Reading side-chain swaps in a nanobody against a Knr4/Smi1-like protein

The surface this nanobody covers is a patch of beta strands and neighboring loops, with a helix at one edge, where hydrophobic side chains lie among acidic ones. It belongs to a Knr4/Smi1-like domain-containing protein from Enterobacteriaceae. Nothing here rests on binding measurements; every structure and every effect is predicted.

Target sequence: MQHIIVDSEIGLTQEDFVELEKKFNWKFPKTFKEFYLNNNGGELADEYADNDFLLSGFIPFKYGSAPIERTYKDLVDDFPELKDFVPFADDQGGNCFLISMRKKDYGKVYIWLMDEKELAFVIDSFDALINEIE

Starting nanobody: EVQLQASGGGLVQAGGSLRLSCAASGSLSGSVTLAWYRQSPGKERELVAKSMRRIIYYADSVKGRFTISNDAAKNTVDLQMNSLKPEDTAVYYCNAQTGGRRNRGGEPISVWGQGTQVTVSS

Predicted starting complex, target first:
């Protein structure tokens, strides 16, 4: 995990996550929070660039030019149907990986196809996604 | 440079099947996204099926009837179309896109094939 991500933003605290979850009424899976506490976003290292999901990088919370909070608001403003999904990563074609907050499929990972405006299923969990990249 | 050529179109009765094939002149191993689109007269081109490595998308209108596949050894991307309906009548286009990293200064390079006409009669 440590070697997979480069150029992370300023680190998050546990208190940052409490505030974020309260503000947005989000509840993230434990493995997702642990990942972001260790790596607040960043790019995939070169040796992982040719991964099975074409994932290019993780969007940081709080810091950076386009943190998850802003990306979420912009996405939902354009596509209200995405209100229960949280963007966390990009693919190499400009599409956005989302984690579901819906009760029926909580924690499942989707991708929003920006050009087509369509949602596609990716994998059952964030942990599964990370393990498949490694 | 990769060039694509689509084939397999034609006239078929409703309920029938067709297999479209998109042959590449260069290696598809550098291509990370393979897709089929279609365009009916007077309508915008729409995505039919897309393969992004492990992620596969189908439009709702074709789910369960169409299957996208690729064969690196044969250097093709295919679209198996079953249970065809008159509404599937369109020109079908294949597309291949190479990977790019935004931080590497590379933009994805998109290549389109010539279209192939599919006509489904009642």
């Amino acid at each position: 995990m440590q070697h997979i991500i480069v150029d992370s933003e300023i680190g998050l605290t546990q208190e940052d996550f409490v505030e974020l979850e309260k503000k947005f009424n989000w509840k993230f899976p434990k493995t997702f929070k642990e990942f972001y506490l260790n790596n607040n976003g960043g790019e995939l290292a070169d040796e992982y660039a040719d991964n099975d999901f074409l994932l290019s990088g993780f969007i940081p919370f709080k810091y950076g030019s386009a943190p998850i909070e802003r990306t979420y608001k912009d996405l939902v403003d354009d596509f209200p149907e995405l209100k229960d999904f949280v963007p966390f990563a990009d693919d190499q074609g400009g599409n956005c990986f989302l984690i579901s907050m819906r009760k029926k499929d909580y924690g499942k990972v989707y991708i929003w196809l920006m050009d087509e405006k369509e949602l596609a299923f990716v994998i059952d969990s964030f942990d599964a996604l990370i393990n498949e990249i490694e | 440079e990769v060039q694509l050529q689509a084939s397999g179109g034609g006239l078929v009765q409703a309920g029938g099947s067709l297999r479209l094939s998109c042959a590449a002149s260069g290696s598809l191993s550098g291509s990370v996204t393979l897709a089929w689109y279609r365009q009916s007269p007077g309508k915008e081109r729409e995505l039919v099926a897309k393969s992004m490595r492990r992620i596969i998308y189908y439009a709702d209108s074709v789910k369960g009837r169409f299957t996208i596949s690729n064969d690196a050894a044969k250097n093709t991307v295919d679209l198996q179309m079953n249970s065809l309906k008159p509404e599937d009548t369109a020109v079908y286009y294949c597309n291949a896109q190479t990977g790019g990293r935004r931080n590497r200064g590379g933009e994805p390079i998109s290549v389109w094939g010539q279209g192939t006409q599919v006509t489904v009669s009642s």

Residues are numbered sequentially along each chain, without an antibody numbering scheme, and swaps are always in the binder. Of its three binding loops, CDR2 makes most of the starting contacts, including I55 against target F53, F97, I111 and V122. Binder Y37, L47 and K50 gather around target E116.

We begin with Y57M in CDR2. The tyrosine lies against target L113, E118 and A120 and hydrogen-bonds to E118. Once Y57M is introduced, the nanobody is predicted to become a weaker binder, so the starting design stays. The variant cannot be placed reliably on the target, but a flexible methionine may be a poor substitute for a flat ring.

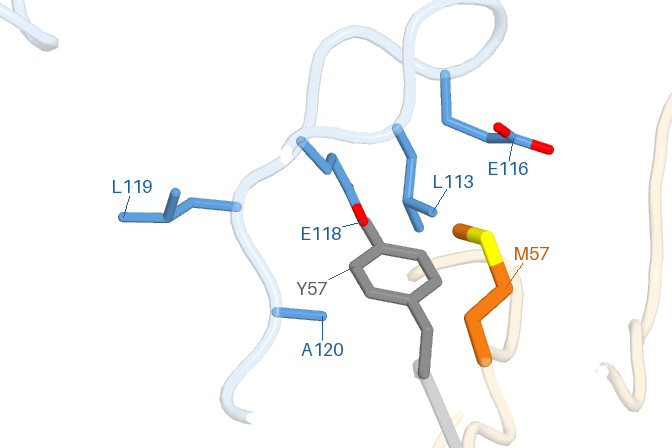
Y57M near target L113, E118 and A120, with the old side chain gray, the new one orange and target residues blue. The close-ups each come from a single predicted structure, whose polar contacts are dashed; a bond that most other predictions lack is treated as absent in the text.

Next comes M52Y+R101L. M52 in CDR2 touches target L113, while R101 in CDR3 touches target A49 and hydrogen-bonds to the backbone of target L44. On this prediction, the pair would make binding far weaker, and it is dropped. There is no trustworthy bound structure to inspect, so crowding by the tyrosine and loss of the arginine both remain possible causes.

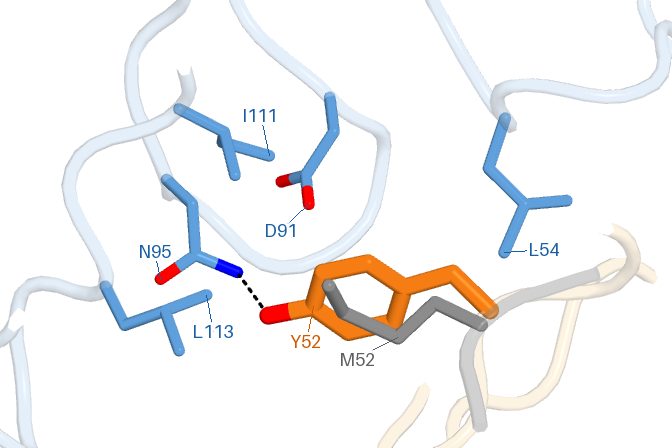
M52Y near target L54, I111 and L113.

M52L+R104L changes the same methionine, along with a CDR3 arginine that forms a salt bridge with target D46. The prediction flags affinity as roughly flat, and neither swap is kept. L52 still touches target L113, while L104 has no lasting partner. This suggests that another aliphatic side chain can serve at 52 and that the bridge contributes little.

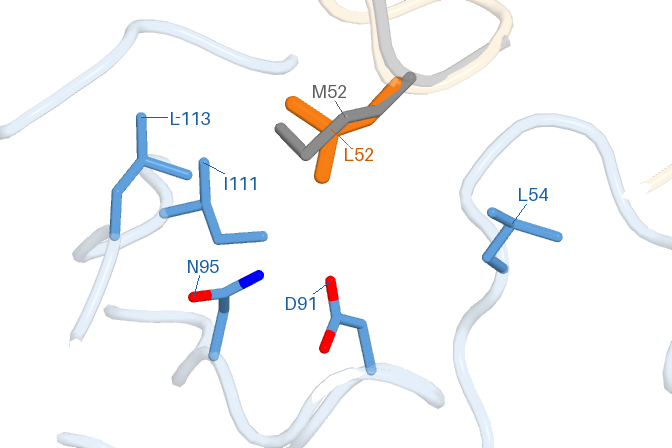
M52L near target L54, I111 and L113.

Now consider R53H+Y57F+G99S. R53 in CDR2 pairs with target D50 and rests against target D52 and L54. Y57 covers the patch around target L113, and G99 in CDR3 grazes target Q92. Once these swaps are in the sequence, affinity is expected to be far lower, so they are discarded. The bound arrangement is uncertain. Histidine is short and mostly uncharged, which could cost the salt bridge, but the three effects cannot be separated.

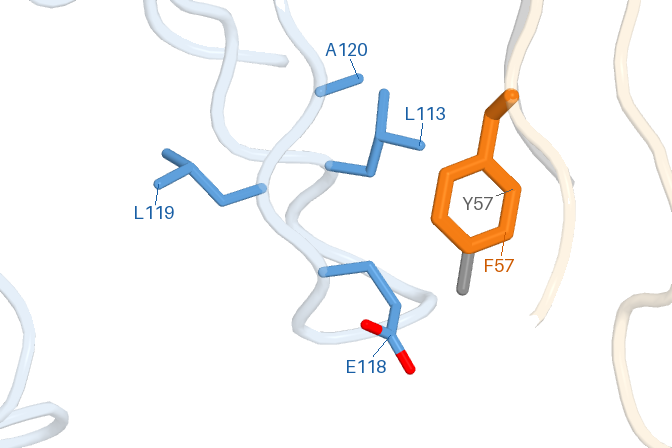
Y57F beside target L113, E118 and A120.

R54G+Y57L replaces that tyrosine and another CDR2 arginine. R54 shares a backbone hydrogen bond with target D52, contacts target D52 and F53, and bridges to target E132 in the helix. With this pair introduced, the modelled nanobody becomes a far weaker binder, and the starting design stands. No dependable complex emerges. Glycine removes a charge and may loosen the loop, while leucine gives up the ring; either could matter.

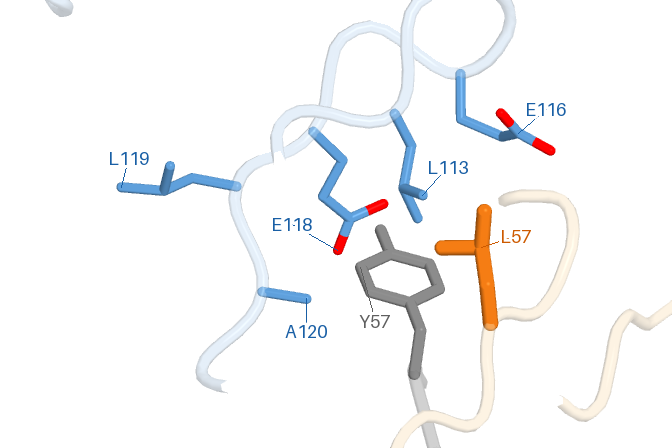
Y57L beside target L113, E116, E118 and A120.

N103D+R104D+P108V lies entirely in CDR3. N103 brushes target E43, R104 pairs with target D46, and P108 only just reaches target Q92. By prediction, these swaps would make binding little different, and they are not adopted. None of the new residues holds a contact. Since even a charge reversal is tolerated, this stretch is probably peripheral.

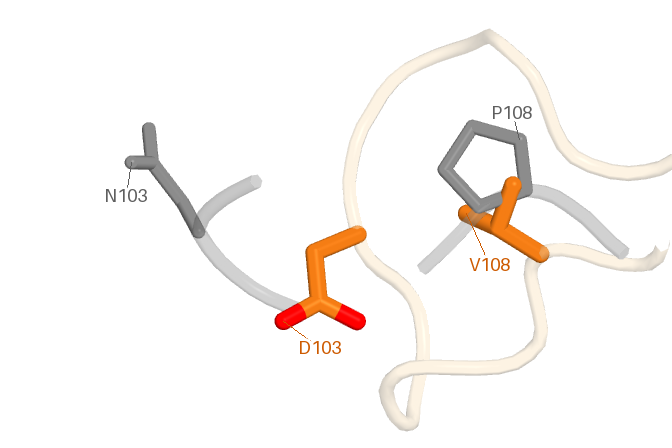
N103D and P108V, with the old binder overlaid on the new pose and no target residue near enough to draw.

R53D+N103V+R104N replaces the residues that meet target D50, E43 and D46, respectively. Computed affinity is sharply down, and the variant is set aside. Its position on the target is unresolved. Positions 103 and 104 have just tolerated other swaps, so suspicion falls on placing a negative charge beside target D50 and D52.

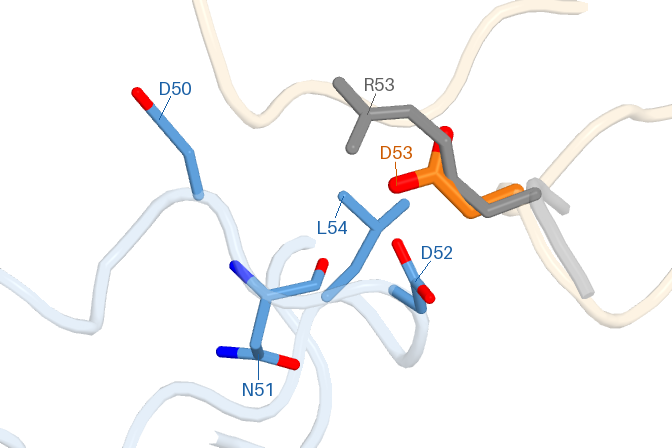
R53D beside target D50, N51, D52 and L54.

G99L gives a side chain to the glycine that grazes target Q92. Once it is in the sequence, predicted affinity is higher, and this becomes the best design so far. L99 lies against target L54, Q92 and G93, although binder R101 loses its touch on target A49. This single swap can take the credit, most likely because it fills vacant space and buries hydrophobic surface.

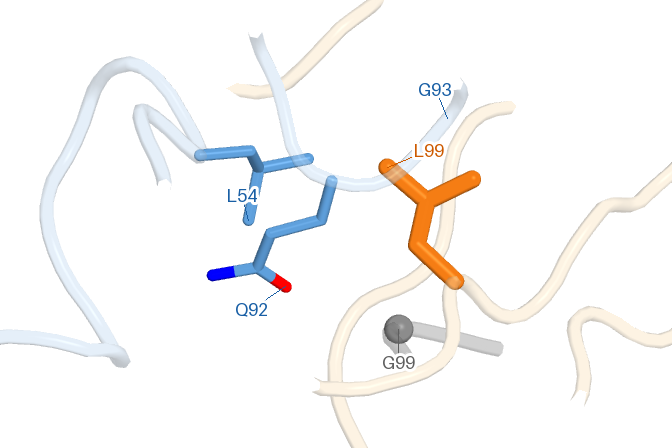
G99L with target L54, Q92 and G93.

On that background we examine T33I+R104K. T33 in CDR1 makes slight contact with target L54, and R104 bridges to target D46. Once the pair is introduced, the nanobody is predicted to bind more weakly, so neither is retained. I33 now presses on target L54, while K104 finds no steady partner. The contacts do not explain the decline, since earlier variants lose the same bridge without evident cost.

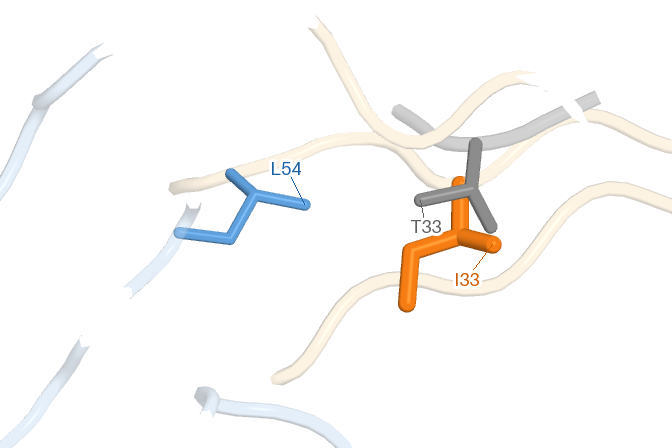
T33I next to target L54.

R54K+Y57F returns to CDR2, where R54 holds target D52 and E132, and Y57 covers target L113, E118 and A120. On this prediction, the pair would make binding stronger, and both swaps carry forward. K54 keeps the backbone hydrogen bond, touches target F53, and forms salt bridges with both target D52 and E132. F57 preserves the ring's packing without the hydrogen bond to target E118. The added bridge is a plausible source of the gain, though neither swap is isolated, and the hydroxyl appears dispensable.

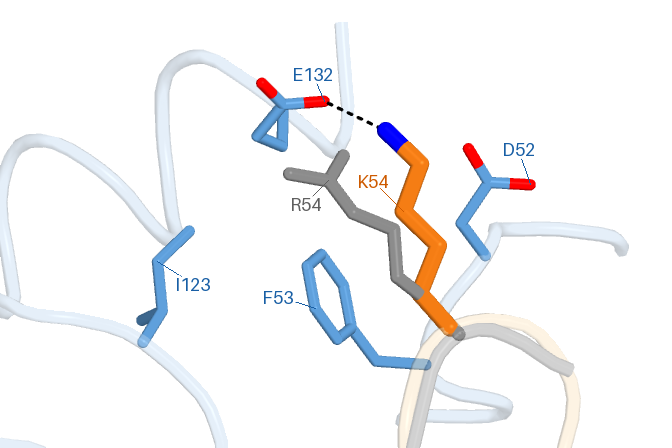
R54K among target D52, F53, I123 and E132.

K54R+F57L+R102F alters both of those residues and CDR3's R102, which here pairs with target D90. The prediction flags affinity as steeply down, leaving the best design so far in place. R54 lacks the bridge to target D52, and L57 touches target E116 instead of A120. Binder Y37 loses its hydrogen bond to target E116, and binder I55 loses target F53. F102 does reach target A49, D50 and L54, but that apparently cannot offset the losses.

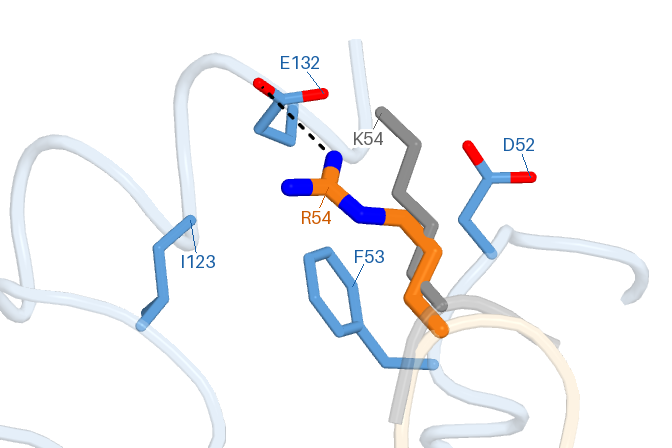
K54R among target D52, F53, I123 and E132.

In L34W+R53K, the CDR1 leucine has no stable contact with the target. The arginine bridges to target D50, hydrogen-bonds to the backbone of target N51 and touches target D52 and L54. With both swaps in the sequence, affinity is expected to be higher, making this the best design so far. K53 keeps those interactions and adds packing on target N51 and a hydrogen bond to the backbone of target D50. Binder S31 also gains a hydrogen bond to that aspartate. Lysine may fit this acidic loop better, while any contribution from W34 is presumably indirect, as it too lacks a steady contact.

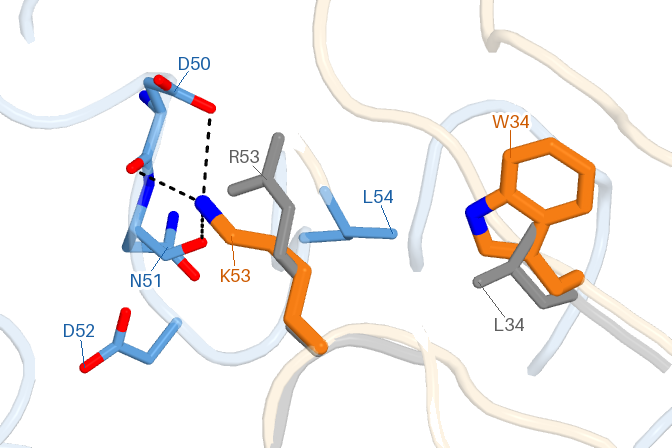
R53K and L34W, shown with target D50, N51, D52 and L54.

S31L+N103R replaces the CDR1 serine bonded to target D50 and an asparagine with no regular partner. Once they are introduced, the modelled nanobody binds about as tightly as before, and they are left out. L31 makes no lasting contact, and binder K53 loses its bond to target N51. Meanwhile R103 bridges to target D7, and binder V32 settles against target L54. The gains and losses may cancel, or each may be minor.

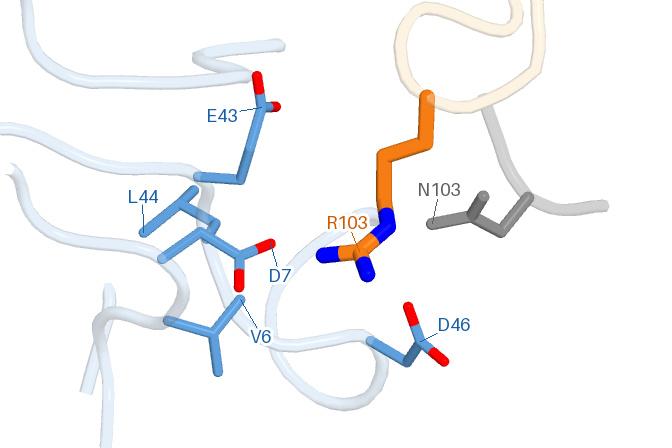
N103R near target D7, E43 and D46, with the old binder overlaid on the new pose.

In S31M+Q97G+R101K, the serine hydrogen-bonds to target D50, R101 now bridges to that same residue, and Q97 in CDR3 has no steady contact. On this prediction, the trio would make binding stronger or weaker according to how the loops respond, so first note the order of events: before it comes F57K+L99N, made on the same background. F57 covers target L113, E118 and A120, and L99 covers target L54, Q92 and G93. By prediction, F57K+L99N would make binding far weaker, and it is rejected. K57 keeps the ring's neighbors, and even adds a salt bridge to target E118 and a hydrogen bond to the backbone of target L119, but N99 only skims target Q92 and G93. The new polar contacts probably fail to repay the lost hydrophobic burial and the cost of shedding water.

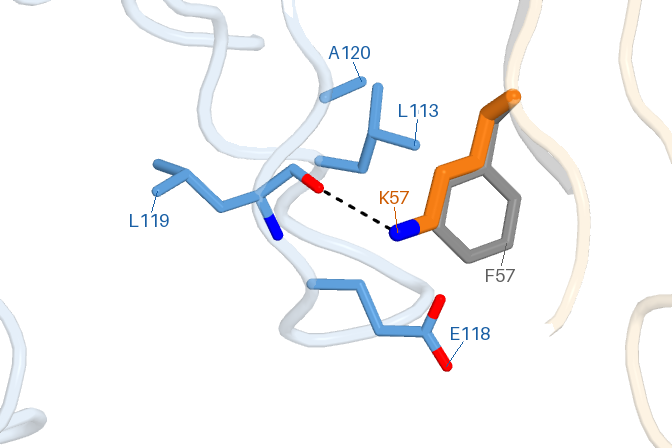
F57K beside target L113, E118, L119 and A120.

That brings us to S31M+Q97G+R101K, which replaces the serine and arginine bound to target D50. Computed affinity is up, and all three swaps are kept. None of the new residues holds a target contact. Instead, binder V32 and M52 meet target L54, and binder R102 trades a bridge with target E43 for a hydrogen bond to the backbone of target G93. Hydrogen bonds from binder Y37 to target E116 and from binder K53 to the backbone of target D50 disappear. The loops may have settled differently, but the contacts give no clear explanation.

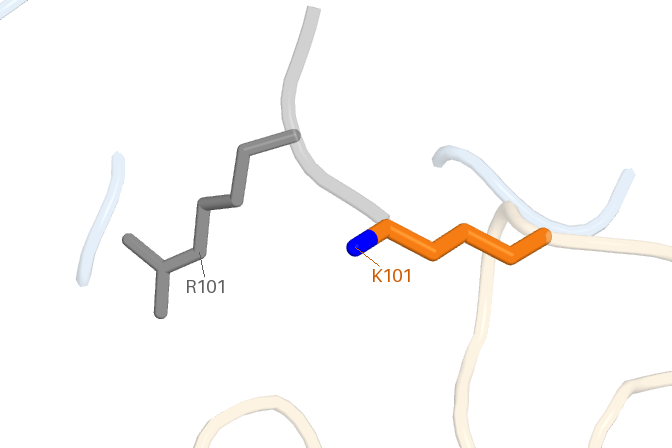
R101K, with the old binder overlaid on the new pose and no target residue within drawing range.

K54Y+L99V changes the lysine that links target D52 and E132, and the leucine now touching target L54, D91, Q92 and G93. Once the pair is in the sequence, predicted affinity is far lower, so it is dropped. Y54 merely touches target D52, without the bridges or the backbone bond, and V99 reaches only target L54 and Q92. Binder M52 loses target L54, and binder I55 loses target F53 and F97. Lost charge and shorter reach plausibly both contribute, with the disturbance spreading to nearby packing.

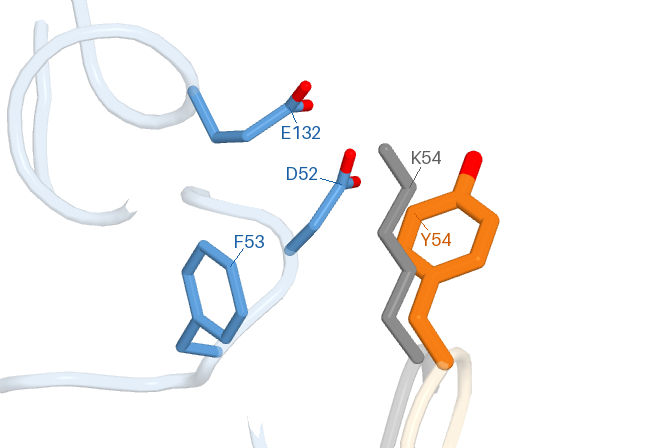
K54Y with target D52, F53 and E132.

K53R+F57L+G100A involves the lysine paired with target D50, the ring over target L113, E118 and A120, and a CDR3 glycine that brushes target Q92 and G93. With these introduced, the nanobody is predicted to become a far weaker binder, and none is kept. R53 retains the bridge and bonds to the backbone of target N51, and A100 makes a backbone hydrogen bond with target G93. However, L57 again trades target A120 for E116, while binder L47, M52 and L99 lose target E116, L54 and Q92, respectively. The missing ring is a likely cause, since every variant without it fares worse.

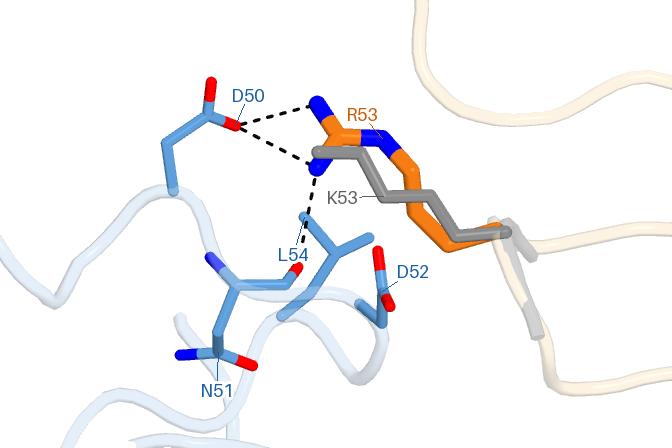
K53R beside target D50, N51, D52 and L54.

The best design overall is therefore S31M+L34W+R53K+R54K+Y57F+Q97G+G99L+R101K. It is predicted to bind far better than the start, with a confidently modelled interface.

Final nanobody: EVQLQASGGGLVQAGGSLRLSCAASGSLSGMVTWAWYRQSPGKERELVAKSMKKIIFYADSVKGRFTISNDAAKNTVDLQMNSLKPEDTAVYYCNAGTLGKRNRGGEPISVWGQGTQVTVSS

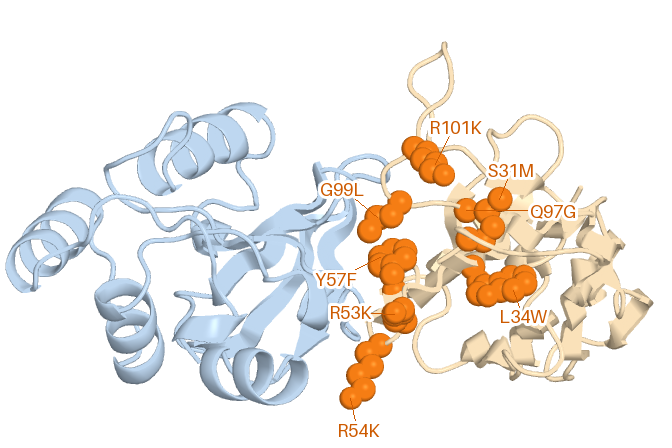
The whole final complex, with the target pale blue, the binder pale orange and side chains that differ from the start as orange spheres.

For this target, the predictions favor hydrophobic packing flanked by positive charge. Binder positions 53 and 54 suit cations facing target D50, D52 and E132, with lysine in the best combinations, though never tested alone. Position 57 favors an aromatic ring over target L113, E118 and A120. Position 99 favors a hydrophobic side chain with leucine's reach, the one gain traced to a single swap. Binder I55 in the hydrophobic patch and K50 against target E116 also carry the modelled interface, but are never varied.

The predictions argue against combinations that remove the charge at 53 or 54, take the ring from 57, or put a small or polar residue at 99. Positions 103 and 104 appear more forgiving. An extra salt bridge or hydrogen bond is no assurance of better predicted binding when the central packing is lost.